Biochemist: An arginine set between two glutamates on one strand marks this site. The target is a carboxypeptidase-like regulatory domain-containing protein from Chromatiaceae, possibly just one domain of it, and the binder is a nanobody, numbered sequentially.

Target: QPPVPLPDPSTARRLPGQSSLGVPHISGGIGASEREAMEQVKDQYNLRLLFAVAGSGSYLSNIRVEIQDAAGPTLLTTVTVGPWFYANLTPGDYELRVEHAGRIQVRQVRVPPSGALSEAFYWPAL

Starting nanobody: QVQLVESGGGLVQAEGSLRLSCLVSGDVFSDAFLGWYRQAPGKQREFVARILASGSTYYADSVRGRFTISKDNSKKTLYLQMGSLQPEDTAVYYCRLTLFGVYWGQGTQVTVSS

The predicted pose of the binder on its target:
Amino acid sequence: QPPVPLPDPSTARRLPGQSSLGVPHISGGIGASEREAMEQVKDQYNLRLLFAVAGSGSYLSNIRVEIQDAAGPTLLTTVTVGPWFYANLTPGDYELRVEHAGRIQVRQVRVPPSGALSEAFYWPAL
Amino acid sequence: QVQLVESGGGLVQAEGSLRLSCLVSGDVFSDAFLGWYRQAPGKQREFVARILASGSTYYADSVRGRFTISKDNSKKTLYLQMGSLQPEDTAVYYCRLTLFGVYWGQGTQVTVSS
Repeated sequence: QPPVPLPDPSTARRLPGQSSLGVPHISGGIGASEREAMEQVKDQYNLRLLFAVAGSGSYLSNIRVEIQDAAGPTLLTTVTVGPWFYANLTPGDYELRVEHAGRIQVRQVRVPPSGALSEAFYWPAL
Repeated sequence: QVQLVESGGGLVQAEGSLRLSCLVSGDVFSDAFLGWYRQAPGKQREFVARILASGSTYYADSVRGRFTISKDNSKKTLYLQMGSLQPEDTAVYYCRLTLFGVYWGQGTQVTVSS
């Protein structure tokens, strides 16, 4: 399946009313000390994502992440700097879009009113 | 180089119907968030309807029950079926696509006369 050509980010336009607040989020986890640091703060985040190669489980970084509130105004678009990504979202339904090497995965999730949701995304080896 | 082209607007009497279309260029249609927004004179652009990549639909309270959003992935076209139109629905209607960035169409005018 060929990679999907992605739109040039320089042509993106900011939506009126799309997001009035920033979404707290972090990414990282390349090395053990970075993973320890993220473990210490993970309870501040109710969405936790992991990105890896299918089969081998090798961790992936530089994942484009876009999170769209299903009914509300929240939109987050960012690029991860490691295999772990945490965000703090208002509870509700969201569509997650993640991309690695031109391959996009989309998943509908419900962020709970308490606790956290953990999701993993896997890509075939390059 | 995503481009969105709306069509189907026009003048219609109250209680009438219109169907708006938005043709999307490129091969990104099926993975995108798609929606309709509108802007009446002197007002801010407001959300009308959204269809997620999954196909799930959401509507503003003011149009729920009267408008239906749908899409056809093979034709790369987003639709808005508008029924029971009222003068308050008069606005420029915009197609929006979100895929690692936000893209807008040029808009199509809908005018509902009493």

Structural biologist: That is the target's Arg97, between Glu95 and Glu99. All the structures and outcomes here come from a computational model, so they are plausible but untested by experiment.

Biochemist: What does L52Y do in the nanobody's CDR2?

Structural biologist: Leu52 rests against the target's Ala70 and Glu95. With tyrosine, predicted affinity falls below the starting design's, and no reliable pose emerges. The ring may be too bulky.

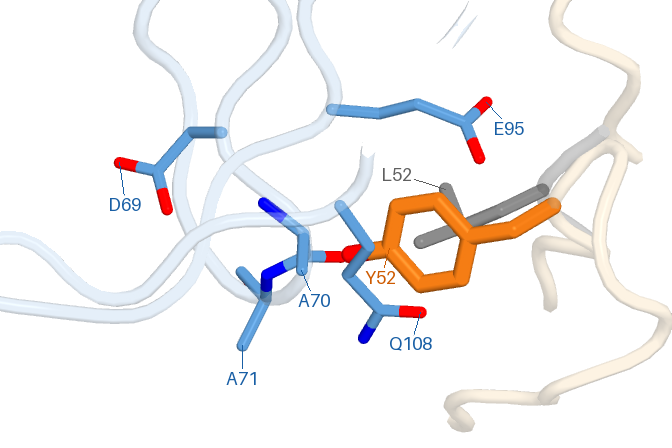
L52Y overlaid on the earlier pose near Ala70 and Glu95, with the old side chain gray, the new one orange and target residues blue. Here and below, any dashes link polar atoms that lie close in one sampled model; some don't hold up in repeat predictions, and the text doesn't count them.

Biochemist: And Y58T, also in CDR2?

Structural biologist: Tyr58 covers the target's loop at Ala70 and Ala71. The design scores below the start, its placement uncertain. Threonine probably cannot reach those small nonpolar side chains.

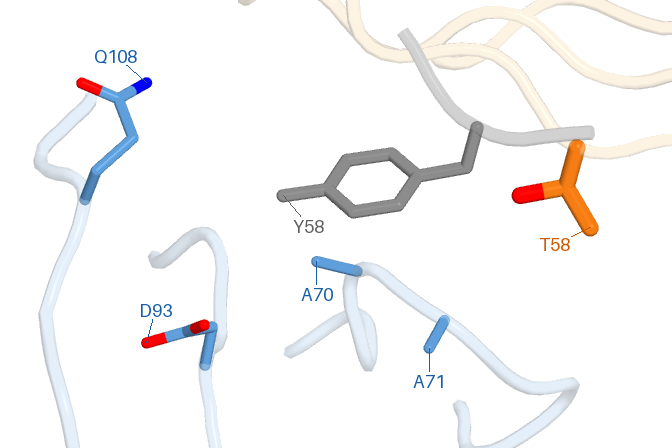
Y58T beside target Ala70 and Ala71.

Biochemist: What about Y58A, over the same alanines?

Structural biologist: It is predicted to impair binding, again without a dependable pose. Both replacements remove the ring, suggesting that this loop needs a broad cover.

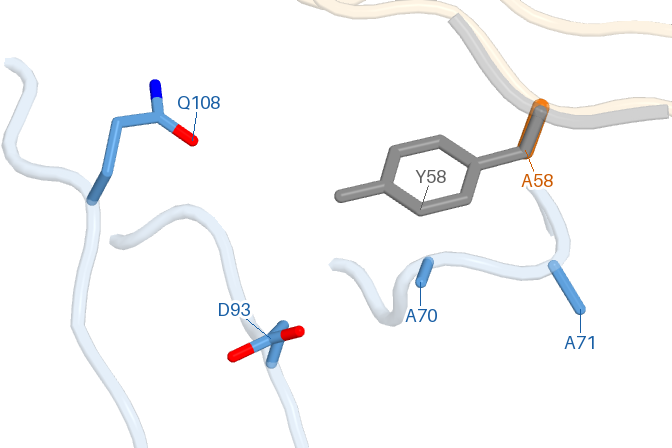
Y58A with target Ala70 and Ala71.

Biochemist: How does R50L fare?

Structural biologist: Arg50, in CDR2, hydrogen-bonds to the backbone of target Ala70. Predicted affinity falls, and the docking becomes doubtful. Leucine's side chain has no donor, which likely explains the loss.

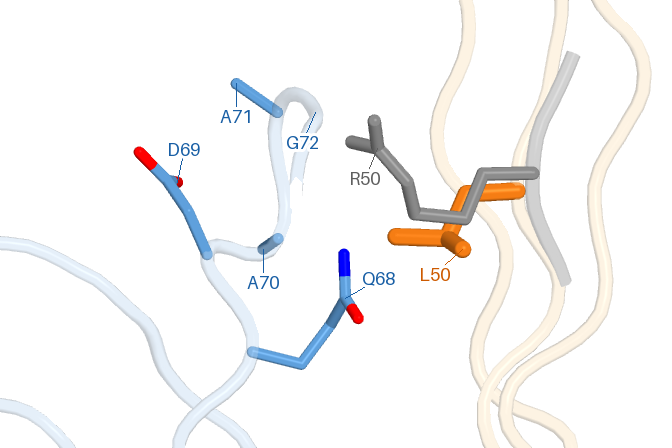
R50L near target Ala70, Ala71 and Gly72.

Biochemist: What happens with A32D in CDR1?

Structural biologist: Ala32 only grazes target Arg97. The mutation is predicted to diminish binding and leaves the pose unresolved. A salt bridge might seem available, but the target's nearby Glu95 could repel aspartate.

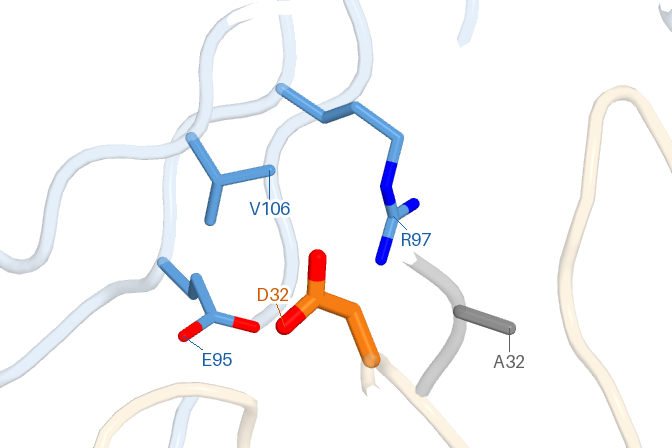
A32D overlaid on the earlier pose near target Glu95 and Arg97.

Biochemist: And F33D, next door?

Structural biologist: Phe33 lies against the target's Gln68 and Glu95. Aspartate scores below the start, with no trustworthy arrangement. Placing a negative charge beside Glu95 is the probable cost.

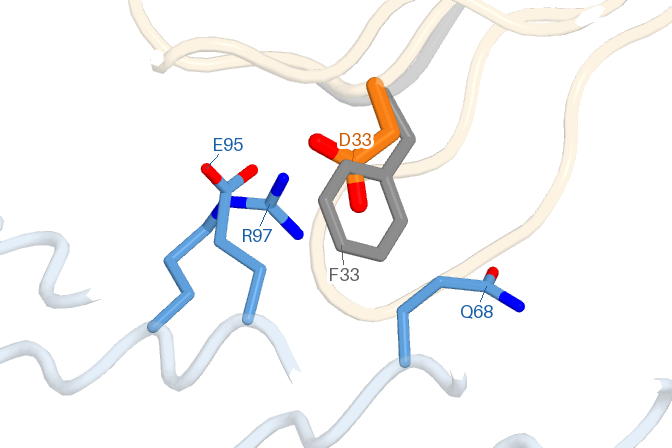
F33D overlaid on the earlier pose near target Gln68, Glu95 and Arg97.

Biochemist: What does R96Y do at the base of CDR3?

Structural biologist: Arg96 just brushes target Gln68. Predicted affinity falls, and the model cannot settle on a complex. So faint a contact does not explain the result.

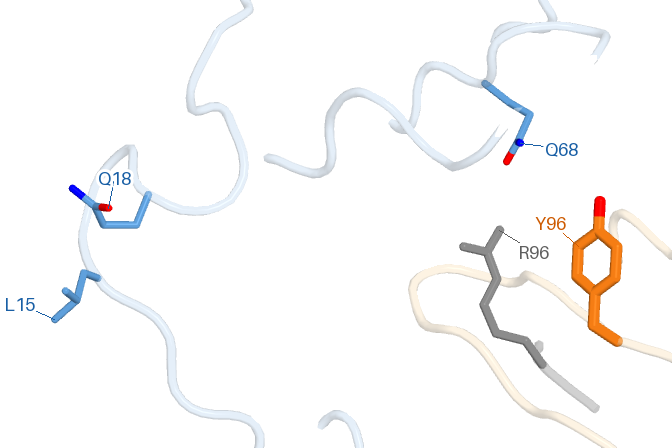
R96Y near target Leu15, Gln18 and Gln68.

Biochemist: Back in CDR2, what about L52N?

Structural biologist: This replaces the leucine against target Ala70 and Glu95, and is predicted to impair binding. The pose is uncertain. Taken with tyrosine, that suggests both leucine's size and its hydrophobicity matter.

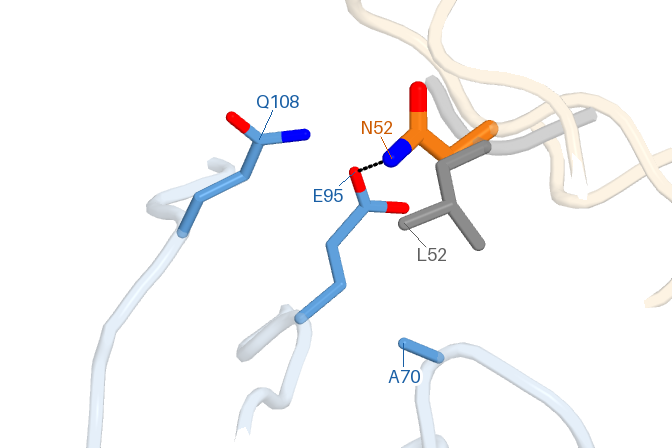
L52N beside target Ala70 and Glu95.

Biochemist: And S54R?

Structural biologist: Ser54, in CDR2, hydrogen-bonds to target Gln108 and, through its backbone, to Glu95. Arginine scores below the start and gives no convincing pose. Its length may disturb this close approach, despite the acid nearby.

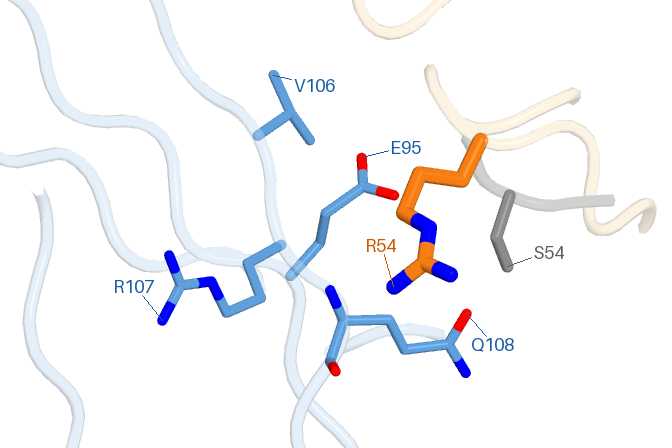
S54R near target Glu95 and Gln108.

Biochemist: How does F33T compare?

Structural biologist: It removes the ring lying on target Gln68 and Glu95, and predicted affinity holds about level. Thr33 touches Gln68 and hydrogen-bonds to it and to target Arg97, but the pose shifts and the nanobody's Thr98 leaves target Leu75. Gains and losses may cancel, and the starting design remains the current lead.

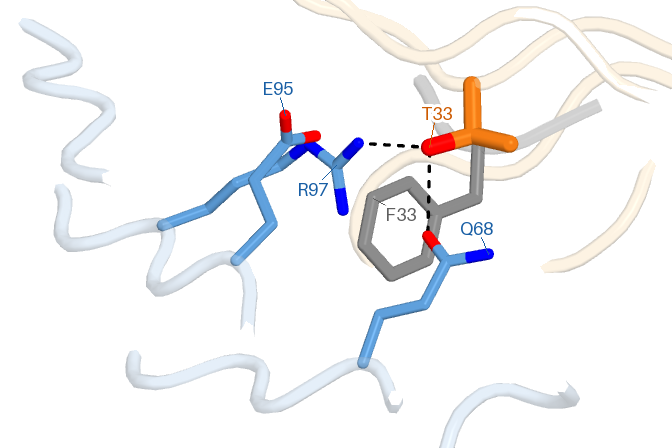
F33T with target Gln68, Glu95 and Arg97.

Biochemist: What about V102E in CDR3?

Structural biologist: Val102 shares a backbone-to-backbone hydrogen bond with target Arg13. Glutamate is predicted to diminish binding, with no clear placement. That bond needs no particular side chain, so the cause may be a charge near the target's Leu15 and Leu75.

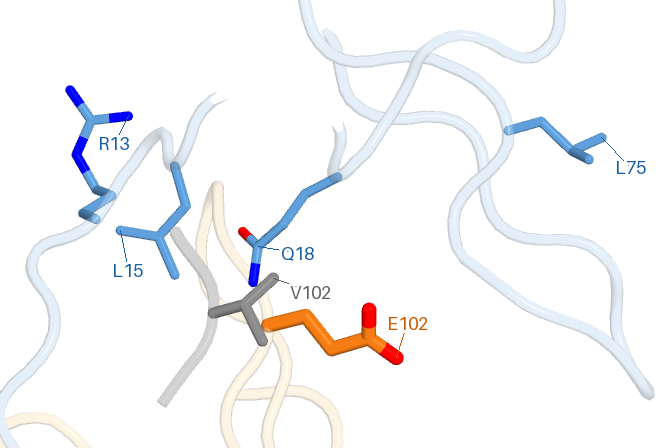
V102E near target Arg13, Leu15 and Leu75.

Biochemist: And its neighbor, Y103R?

Structural biologist: Tyr103 leans on the target's Pro7 and Thr11. The design scores about even with the current lead and is not kept. Arg103 finds no lasting partner, while the nanobody's Phe100 picks up target Thr77. The tyrosine's contacts appear dispensable.

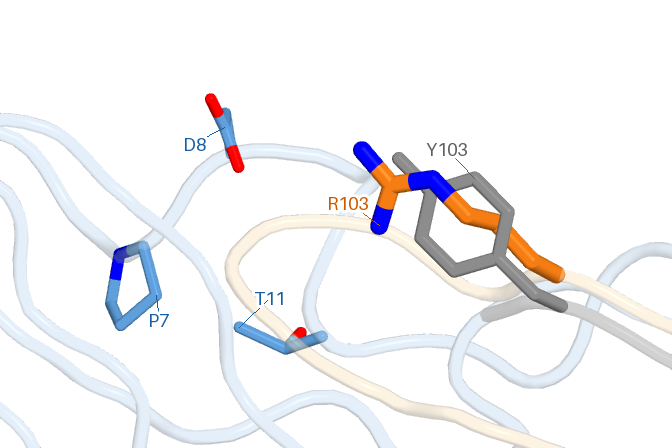
Y103R near target Pro7, Asp8 and Thr11.

Biochemist: What does L99D do?

Structural biologist: Leu99, in CDR3, sits against target Pro7 and Arg97. Predicted affinity falls, and the pose is unreliable. Aspartate probably gives up nonpolar packing and is costly to shield from water, even beside arginine.

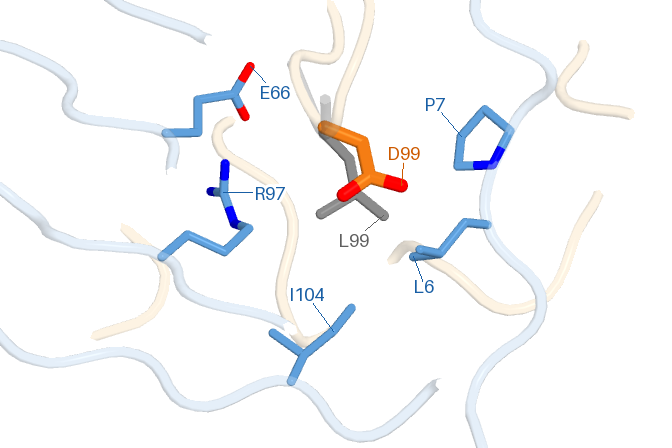
L99D overlaid on the earlier pose near target Pro7, Arg97 and Ile104.

Biochemist: What about D31Y in CDR1?

Structural biologist: Asp31 hydrogen-bonds to target Arg97 through its backbone. The mutation is predicted to boost binding greatly, and this design becomes the current lead. Tyr31 settles on the target's Ile104 and Val106. Elsewhere, the nanobody's Phe100 gains target Thr77, while its Leu99 loses Arg97. The ring likely helps by covering a hydrophobic patch that aspartate cannot use.

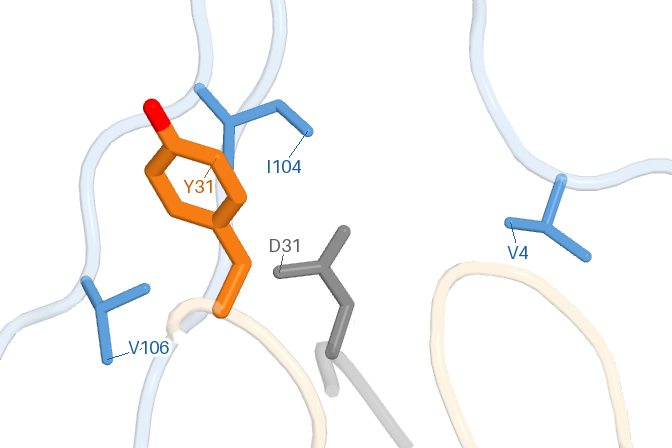
D31Y with target Val4, Ile104 and Val106.

Biochemist: With Tyr31 in place, what does F33S do?

Structural biologist: In this background, Phe33 rests only on target Gln68. Predicted affinity rises sharply, making the double mutant the current lead. Ser33 hydrogen-bonds to Gln68, so a small neutral hydroxyl seems to suit this polar spot. Threonine makes that bond too, without a net gain, but its extra methyl and its Asp31 background could each account for the difference.

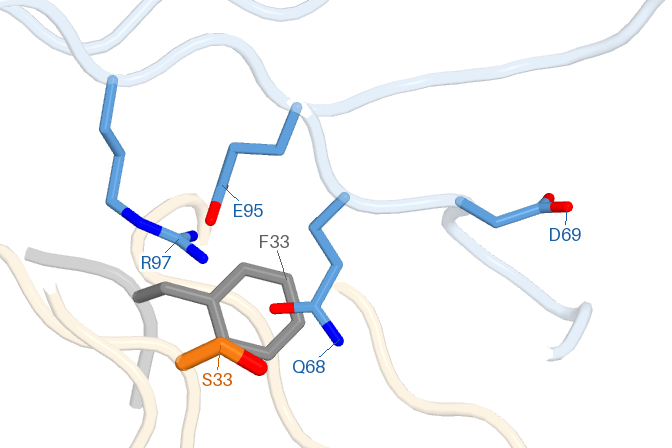
F33S with target Gln68, Glu95 and Arg97.

Biochemist: And T98I in CDR3?

Structural biologist: Thr98 contacts target Leu75. Predicted affinity is essentially unchanged, so the current lead stays. Ile98 keeps that contact, while the nanobody's Arg50 loses a hydrogen bond the lead makes to the backbone of target Gly72. Extra hydrophobicity seems to bring no net benefit.

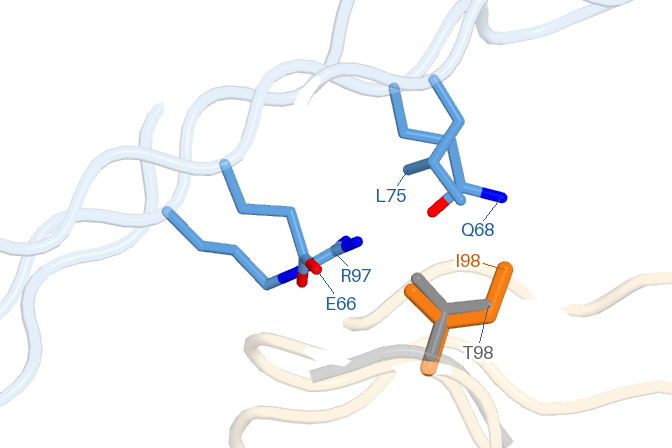
T98I near target Gln68 and Leu75.

Biochemist: How about F100Y?

Structural biologist: Phe100, in CDR3, nestles among the target's Leu6, Arg64, Val65, Glu66, Arg97, Val98, Glu99 and Ile104, and its backbone hydrogen-bonds to Glu66. Tyrosine scores far below the current lead, and no credible pose remains. The ring probably fits too snugly to accommodate a hydroxyl.

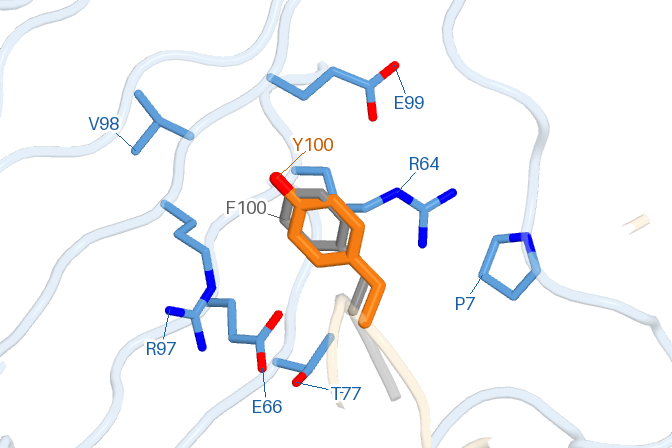
F100Y among target Arg64, Glu66, Arg97 and Glu99.

Biochemist: Which design comes out best overall?

Structural biologist: The one carrying D31Y and F33S. It scores far above the start, and its interface is predicted with confidence. In that model, Tyr31 also reaches target Val4 and hydrogen-bonds to Gln1.

Final nanobody: QVQLVESGGGLVQAEGSLRLSCLVSGDVFSYASLGWYRQAPGKQREFVARILASGSTYYADSVRGRFTISKDNSKKTLYLQMGSLQPEDTAVYYCRLTLFGVYWGQGTQVTVSS

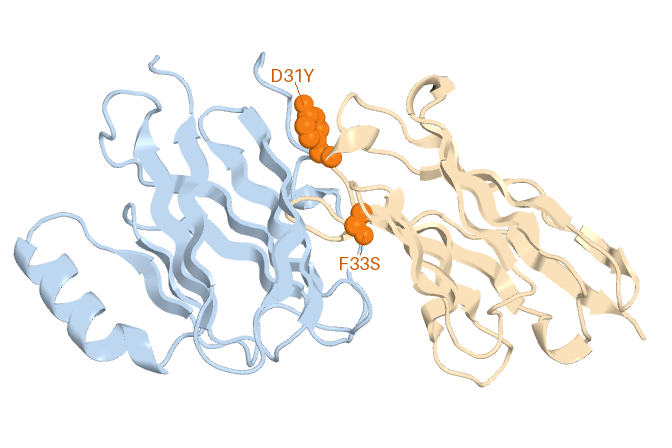
The final complex, with the target pale blue, the nanobody pale orange and the side chains changed by D31Y and F33S as orange spheres.

Biochemist: So what does this target want from a binder?

Structural biologist: The predictions favor phenylalanine at nanobody position 100, lying between the strands that carry target Glu66 and Arg97, with the CDR3 backbone hydrogen-bonding to Glu66. They favor tyrosine at 31 over the target's Ile104 and Val106 and, alongside it, serine at 33 to pair with target Gln68.

In CDR2, they favor keeping Arg50 as a donor to the target's loop backbone, Leu52 and Tyr58 to cover that loop's alanines, and a small Ser54 beside target Glu95. In CDR3, Arg96, Leu99 and Val102 are best retained, though each is compared with only one alternative, while positions 98 and 103 look more tolerant.

They disfavor acids at 32, 33, 99 and 102, even with target arginines nearby, as well as a shorter side chain at 58, extra bulk at 52 or 54 and, most strongly, a hydroxyl on the ring at 100.